The starting design was a nanobody (VHH) modelled with its CDR2 and CDR3 loops against a helical patch of an Fe2OG dioxygenase domain-containing protein from Alcanivoracaceae. All structures and effects on binding described here were computed, not measured.

Target: MHENADLVGGVGGGHLDGLIESLVRQGFAVSPGFAPLSLVRALRKEAMERDQLGEFRLAGIGRRQDHQKDTRVRSDRTCWLKSETLAQCQWLEHMEALRLAVNQSLYMGLFELESHFAIYGPGDYYQRHLDAFNGNNGRLLSVVLYLNEGWQSEWGGRLRIWPEPDATSVATEVEPVAGTLVAFLSEKIPHEVLAATQERYSIAGWFRCNNTTADWLDPPR

Starting design: QVQLVETGGGLVQAGGSLRLSCAASGNTLNRYTVGWFRQAPGKQRELVAAIFGESLTYYADSVKGRFTISRDNTKGSVYLQMNSLKPEDTAVYYCAAAPLLFVDFEDAYWGRGTQVTVSS

Predicted starting complex, target first:
């Protein structure tokens, strides 16, 4: 069956093909304008409201018995996303489309997504790391959606990406500009969040393989 | 082109139940995000529930726990089961269908609506 243009409007077909091509070529993809600004604004508003309500927690590192909080490694705060609001459901729908496309094209076995809002206050950072190693948490593909309209380059806050675990040279840096989606292979692509002088909002998510449970993360639930 | 037909509205006593149905004429809703909206006299139209893909659902706070949206993929139809109805649920209920990944129902296909009246 063939779908017409009305069925794949917005973020559909062409955007996902380019994203998948980049994942194959280099292990990561940067997709400006991935999410429409109306969705970005709704998600940003929710993050701000939940922060005002005290629902954000200092982010930790590791999982299960290895989970700990260490601000020398990361100093952002996070709040788990569920399917409680229209905007959250729309985010999840975009991610389900991505999951299906990646599985169809790359046979990655992406099973379920866990995601959270993340806020980096002025001076907050996350030092160079991999999101998974040696299958330790079942994460296969990492995604980040940026929620910052009008971001100025002099504020900092770039995502630094290396092409492989042992690389000494940066492959690229990404500005945290509203609507940009970054996707990368969780075990292969080291990355770092540089400090900014302004608050920096994002959604981070991880697609896991079928035999992995998300029985703890920041915050655990 | 998609033409939507709502059925299942009517008059019911408070505490009762109704099941609304939305079907596409000559097509299936399986590949659409489908939302149920309602508009009471003098009020703005509001989203009540939506279903994204096969099983992801959204409910407005005013109806959580009382209303359930679902699909029948064999018939290509979408339903809104409304339980524990209250007089404030009285409204014209509309089905809207938008392509997957479409975040704005303004350009959705809309049905003509079905009246739901809940008497006290």
């Amino acid at each position: 069956m063939h779908e017409n243009a009305d069925l794949v409007g917005g973020v559909g077909g062409g955007h996902l093909d380019g994203l998948i091509e980049s994942l194959v070529r280099q292990g990561f993809a940067v997709s400006p304008g991935f999410a429409p600004l109306s969705l970005v604004r709704a998600l940003r508003k929710e993050a701000m409201e939940r922060d005002q309500l005290g629902e954000f927690r200092l982010a930790g590192i590791g999982r299960r018995q290895d989970h700990q909080k260490d601000t020398r490694v990361r100093s952002d705060r996070t709040c788990w996303l569920k399917s409680e609001t229209l905007a959250q459901c729309q985010w999840l729908e975009h991610m389900e489309a991505l999951r299906l496309a990646v599985n169809q094209s790359l046979y990655m076995g992406l099973f379920e997504l866990e995601s959270h809002f993340a806020i980096y206050g002025p001076g907050d950072y996350y030092q160079r790391h991999l999101d998974a190693f040696n299958g330790n948490n079942g994460r296969l593909l990492s995604v980040v959606l940026y929620l910052n309209e009008g971001w100025q380059s002099e504020w900092g806050g770039r995502l630094r990406i290396w092409p492989e675990p042992d690389a000494t040279s940066v492959a690229t840096e990404v500005e945290p500009v509203a609507g940009t989606l970054v996707a990368f292979l969780s075990e292969k692509i080291p990355h770092e969040v540089l400090a900014a002088t302004q608050e920096r909002y994002s959604i981070a998510g991880w697609f896991r393989c079928n035999n992995t449970t998300a029985d703890w993360l920041d915050p655990p639930r | 082109q998609v033409q939507l037909v709502e059925t299942g509205g009517g008059l019911v006593q408070a505490g009762g139940s109704l099941r609304l149905s939305c079907a596409a004429s000559g097509n299936t809703l399986n590949r659409y995000t489908v939302g149920w909206f309602r508009q009471a006299p003098g009020k703005q139209r509001e989203l009540v529930a939506a279903i994204f893909g096969e099983s992801l659902t959204y409910y407005a706070d005013s109806v959580k726990g009382r209303f359930t949206i679902s699909r029948d993929n064999t018939k290509g139809s979408v339903y809104l089961q409304m339980n524990s109805l209250k007089p404030e649920d009285t409204a014209v209920y509309y089905c809207a269908a938008a392509p997957l990944l479409f975040v704005d129902f303004e350009d959705a296909y809309w049905g003509r609506g079905t009246q739901v009246t809940v008497s006290s």

Numbering is sequential along each chain, not by an antibody scheme. The binder's Phe52, Leu56 and Tyr58 in CDR2 together covered target Thr85, Leu86, Cys89, Gln90, Leu92 and Glu93, and framework Leu47 also met Leu86. In CDR3, Leu101 lay against target Val11, Glu93, His94 and Ala97, while Val103 reached Pro36, Leu39 and Gln90. Target Glu93 formed hydrogen bonds with Thr33 in CDR1 and with the Leu101 backbone.

In step 1, introducing Arg31Ser/Tyr58Thr/Pro99Ala/Leu101Met into the binder was predicted to impair binding. The variant could not be placed reliably, so its contacts were unknown. A small threonine may have failed to cover target Thr85 and Leu86 as Tyr58 had, and flexible methionine may have fitted the Leu101 site less well. The starting design remained the parent sequence.

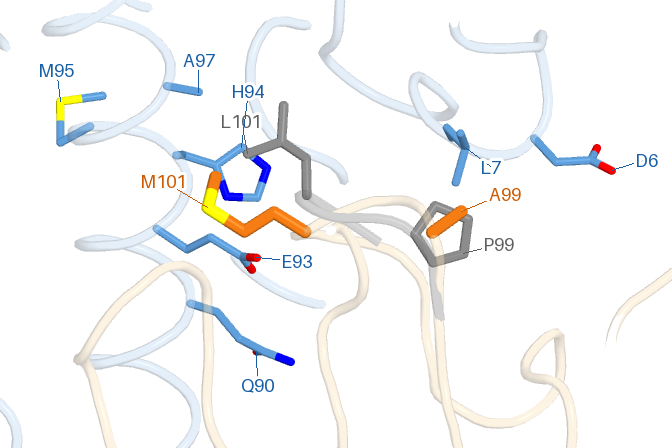
Leu101Met and Pro99Ala overlaid on the parent pose, with old side chains in gray, new ones in orange and target residues, including Glu93, His94 and Ala97, in blue. These views use one predicted model apiece and draw its polar contacts as dashes; only those that persist from model to model count as bonds in the text.

For step 2, Leu56Ile/Tyr58Phe/Phe102Gly/Asp107Ser, the predicted binding outlook was positive, and this became the parent sequence. Ile56 kept the contacts with target Cys89 and Leu92, and Phe58 those with Thr85 and Leu86, suggesting that the tyrosine hydroxyl was dispensable. Binder positions 102 and 107 made no consistent contact before or after. The binder shifted on the target, but the contacts did not explain the gain.

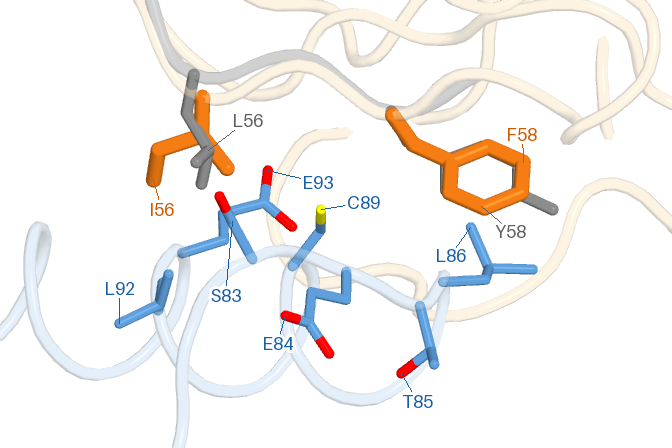
Tyr58Phe and Leu56Ile beside target Thr85, Leu86, Cys89 and Leu92.

For the Leu100Met/Tyr109Asn variant in step 3, the modelled strength of binding stayed about the same. Leu100 had only grazed target Glu93, and methionine grazed both Glu93 and Val11, while binder position 109 stayed out of the interface. The pose moved and Leu101 gained contact with target Val11, to no evident benefit. Neither mutation was kept.

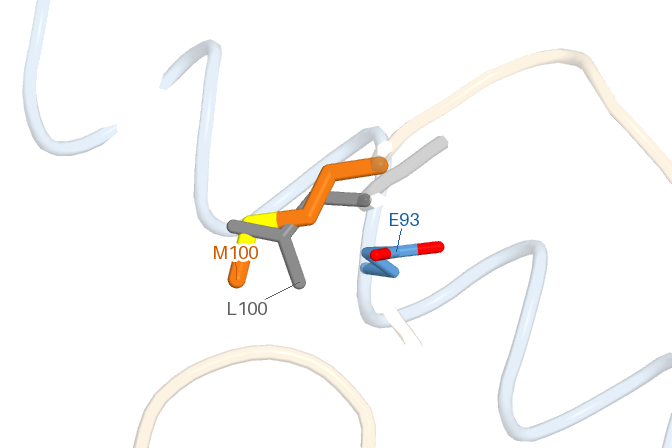
Leu100Met beside target Glu93.

In step 4, Thr33Ser/Leu101Phe weakened predicted binding and was discarded. Serine preserved the hydrogen bond to target Glu93. Phe101 still met target Glu93 and Ala97 in a shifted pose and reached Leu7, but it lost His94 and the backbone hydrogen bond to Glu93. This suggested that the ring fitted poorly, although the serine could also have contributed.

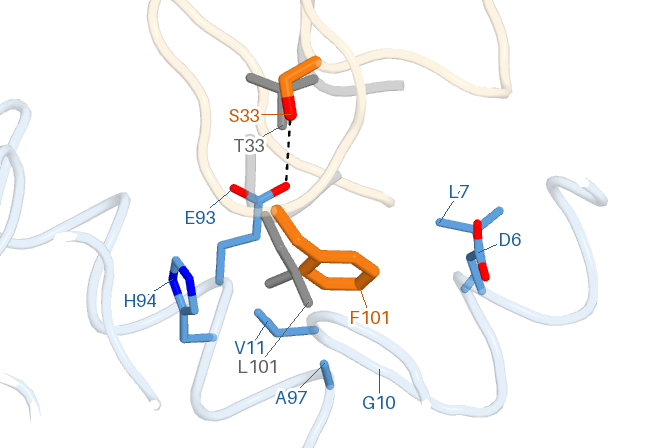
Leu101Phe and Thr33Ser with target Leu7, Glu93, His94 and Ala97.

The computed outlook for step 5, Phe52Leu/Gly102Ser, was favorable, and both mutations entered the parent sequence. The smaller Leu52 gave up target Leu86 but held Cys89, Gln90 and Glu93, and binder Phe58 gained contact with Cys89. Ser102 brushed target Gln90 and Glu93, where glycine had made no lasting contact. Serine may also have steadied CDR3, but the effects of the two mutations could not be separated.

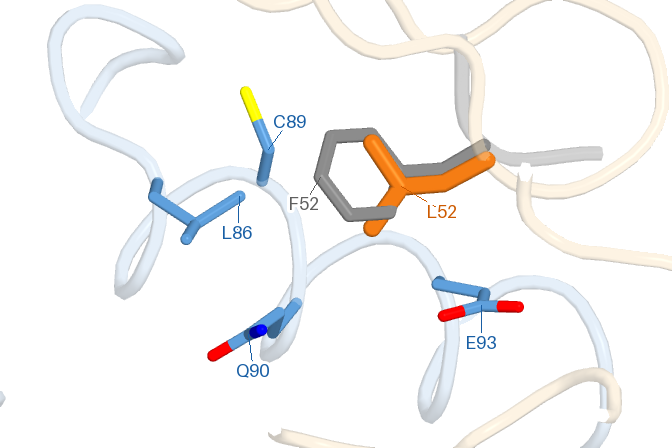
Phe52Leu with target Leu86, Cys89, Gln90 and Glu93.

With Ser102Gly/Asp104Tyr in step 6, the expected strength of binding shrank sharply, and the parent sequence stood. Both original residues had touched the target only lightly. Gly102 now made a backbone hydrogen bond to target Gln90, and Tyr104 lay against Leu86 and Gln90. However, the pose moved and binder Val103 lost its packing against Gln90, so the new contacts may have come at the expense of a better arrangement.

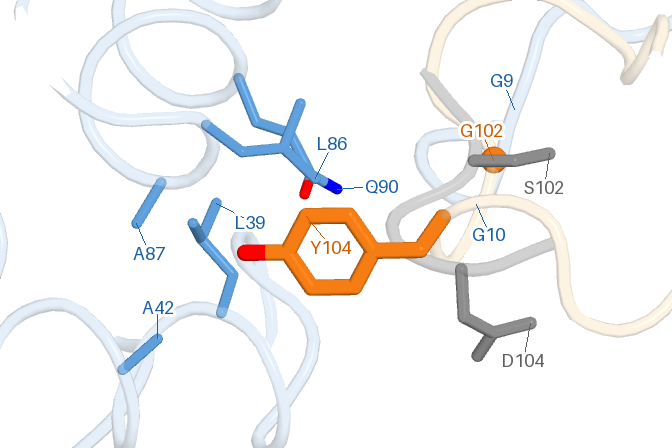
Asp104Tyr and Ser102Gly with target Leu39, Leu86, Ala87 and Gln90.

Introduced in step 7, Leu101Ile/Ser102Leu was predicted to impair binding severely and was dropped. No dependable pose emerged. In the parent, Leu101 had fitted against target Glu93, His94 and Ala97 while its backbone bonded to Glu93. Isoleucine branches closer to the backbone and might have disturbed that geometry, or leucine might have been too bulky in place of Ser102.

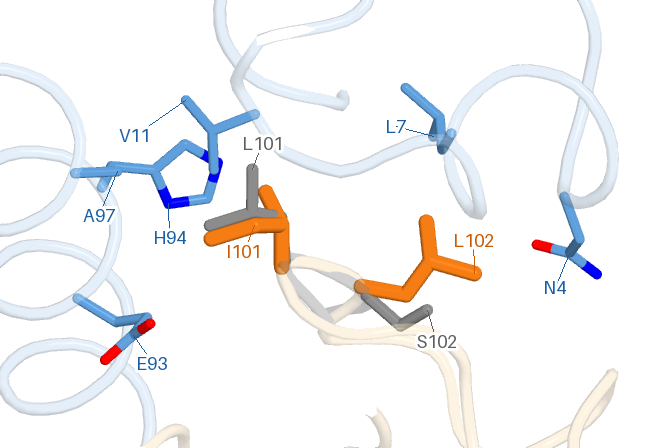
Leu101Ile and Ser102Leu with target Val11, Glu93, His94 and Ala97.

For step 8, Arg31Ala/Leu52Ile/Gly53Asp/Leu101Gln, the predicted outlook was strongly negative, and nothing was carried forward. The binder's placement was uncertain. Gly53 had sat just within reach of target Glu93, so an aspartate there could have repelled it, while glutamine put a polar amide where Leu101 had supplied nonpolar packing.

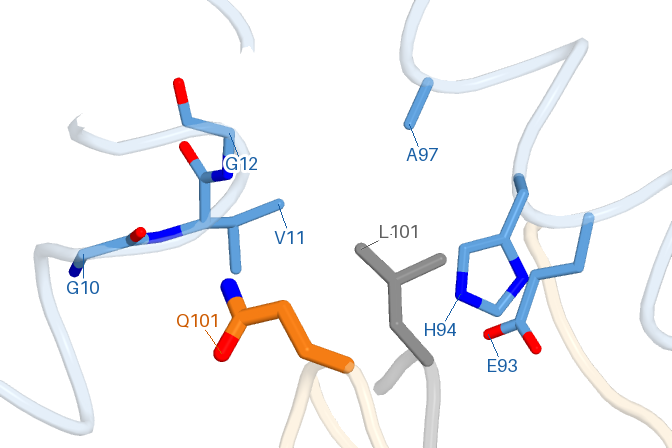
Leu101Gln overlaid on the parent pose, with target Val11, Glu93, His94 and Ala97.

For the Thr33Asn/Phe105Trp variant in step 9, the modelled strength of binding grew, making it the parent sequence. Asn33 kept the hydrogen bond to target Glu93, and Trp105 lightly touched Leu86, which phenylalanine had not consistently reached. Binder Val103 gained contact with target Leu86, whereas Phe58 lost Cys89 and Leu101 lost Ala97. Better cover of hydrophobic Leu86 or a better-placed hydrogen bond could have accounted for the gain.

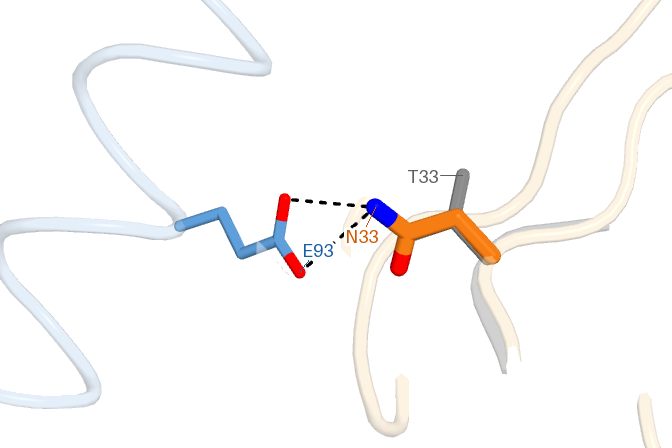
Thr33Asn beside target Glu93.

In step 10, Phe58Leu/Pro99Val greatly impaired predicted binding and was rejected. The complex had no well-defined arrangement. Leucine may have been a poor substitute for the flat ring lying on target Thr85 and Leu86. Binder Pro99 had made no regular contact, but its rigidity may have helped to shape CDR3.

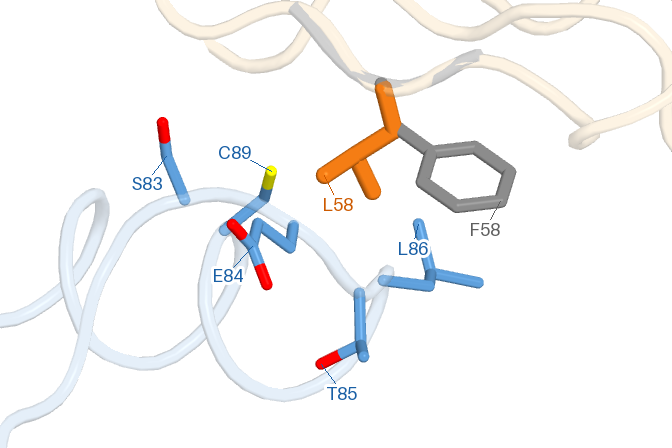
Phe58Leu overlaid on the parent pose, with target Thr85, Leu86 and Cys89.

Step 11, Phe58Leu/Leu101Ile, had a very poor computed binding outlook and left the parent sequence unchanged. It altered both the ring on target Thr85 and Leu86 and the leucine against Val11, Glu93 and His94, and no trustworthy pose remained. Each mutation had appeared in an earlier unfavorable variant, but neither was tested alone.

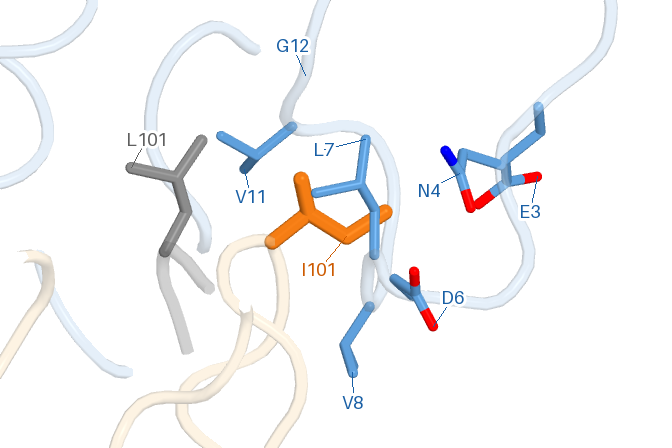
Leu101Ile overlaid on the parent pose, with target Leu7, Val8, Val11 and Gly12.

With Phe58Tyr/Leu100Ala in step 12, the predicted strength of binding persisted at about the same level, and the parent sequence was retained. Tyr58 covered target Thr85 and Leu86 and added Cys89, while Ala100 skimmed Glu93 as leucine had. Binder Val103 traded target Leu86 for Pro36, Leu39 and a backbone hydrogen bond to Gln90. Either ring apparently served at position 58, and position 100 seemed to need little bulk.

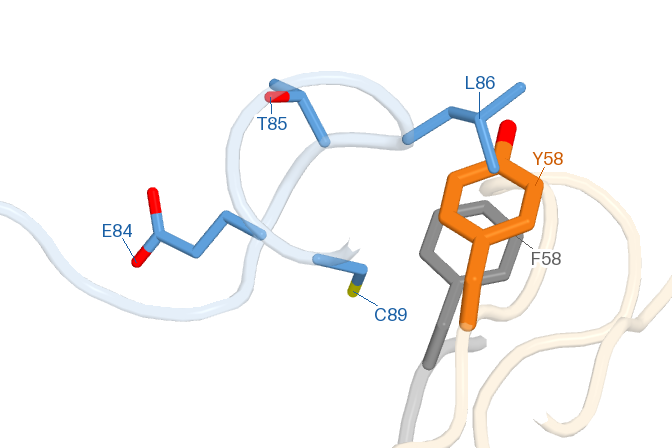
Phe58Tyr with target Glu84, Thr85, Leu86 and Cys89.

When introduced in step 13, Asn33Lys/Thr57Phe/Ser102Trp/Val103Leu was predicted to weaken binding greatly, and it was set aside. The variant did not settle convincingly on the target. Every mutation enlarged a side chain at or near the interface, so crowding was a plausible cause. Lysine could in principle have paired with target Glu93, but may have been too long to replace the Asn33 hydrogen bond.

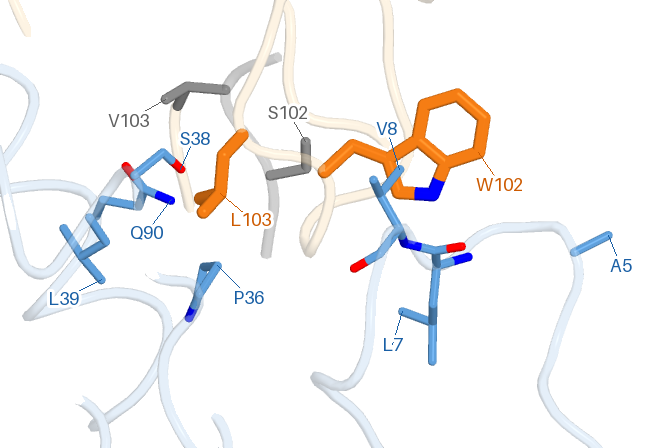
Val103Leu and Ser102Trp overlaid on the parent pose, with target Pro36, Leu39 and Gln90.

The modelled outlook for step 14, Ala50Val/Pro99Arg, was strongly negative, and neither mutation was adopted. Without a reliable pose, the cause was unclear. Ala50 had just reached target Leu86 and may have had no room to grow, while arginine removed the proline's constraint on CDR3 and added a charge.

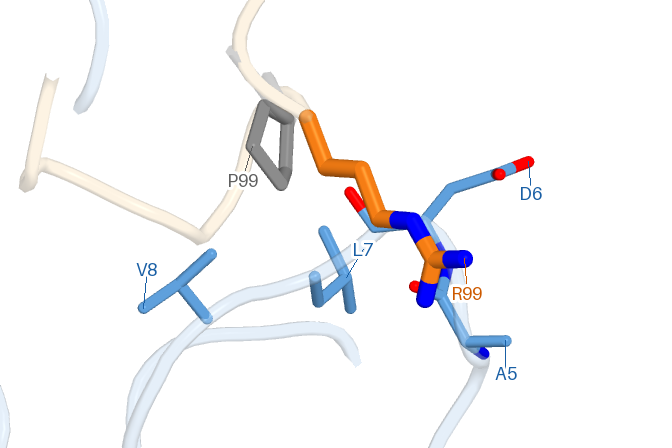
Pro99Arg overlaid on the parent pose, with target Ala5, Asp6, Leu7 and Val8.

For Asn33Glu/Ala50Gly/Leu101Asp/Ser102Asp in step 15, the expected strength of binding fell steeply, and the parent sequence was kept. The new contacts could not be determined. Binder Asn33, Leu101 and Ser102 had all bordered target Glu93, so acidic replacements probably brought charge repulsion as well as removing a hydrogen bond donor and nonpolar packing.

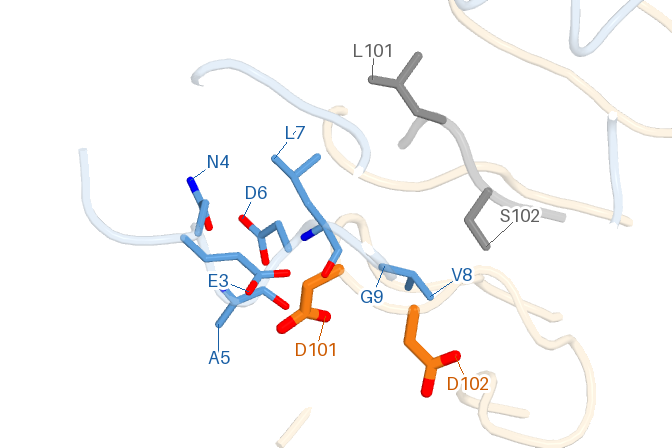
Leu101Asp and Ser102Asp overlaid on the parent pose, with target Glu3, Asp6, Leu7 and Val8.

The best design overall came from step 9 and carried Thr33Asn/Phe52Leu/Leu56Ile/Tyr58Phe/Phe102Ser/Phe105Trp/Asp107Ser. It was predicted to bind far better than the starting design, with a confidently modelled interface.

Final design: QVQLVETGGGLVQAGGSLRLSCAASGNTLNRYNVGWFRQAPGKQRELVAAILGESITFYADSVKGRFTISRDNTKGSVYLQMNSLKPEDTAVYYCAAAPLLSVDWESAYWGRGTQVTVSS

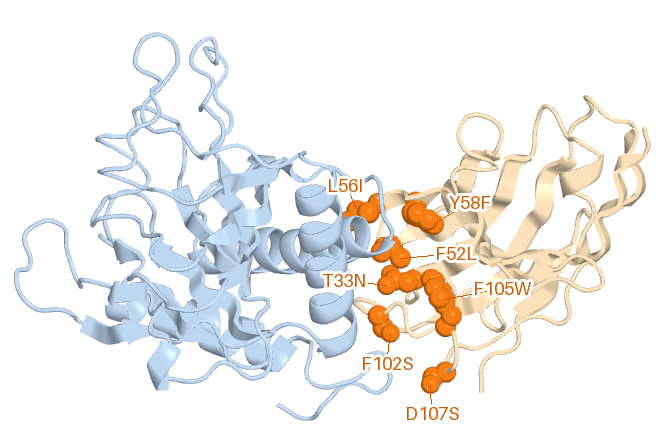
The final complex, with the target in pale blue, the binder in pale orange and side chains that differ from the start as orange spheres.

The predictions favored a binder that covered the target's helical surface from Leu86 to His94 with nonpolar side chains and offered hydrogen bonds to Glu93. On the binder, that meant a compact, neutral donor such as asparagine at 33, aliphatic residues at 47, 52, 56 and 103, and an aromatic ring at 58 over target Thr85 and Leu86. Leucine at 101 supplied both packing and a backbone hydrogen bond. At the rim, serine at 102 and tryptophan at 105 accompanied gains, and position 100 was tolerant.

Because mutations always came in groups, these preferences were inferences. The predictions argued against replacing binder Leu101 or Pro99, losing the ring at 58, adding bulk to the final design at positions 102 to 104, or placing acidic side chains near target Glu93.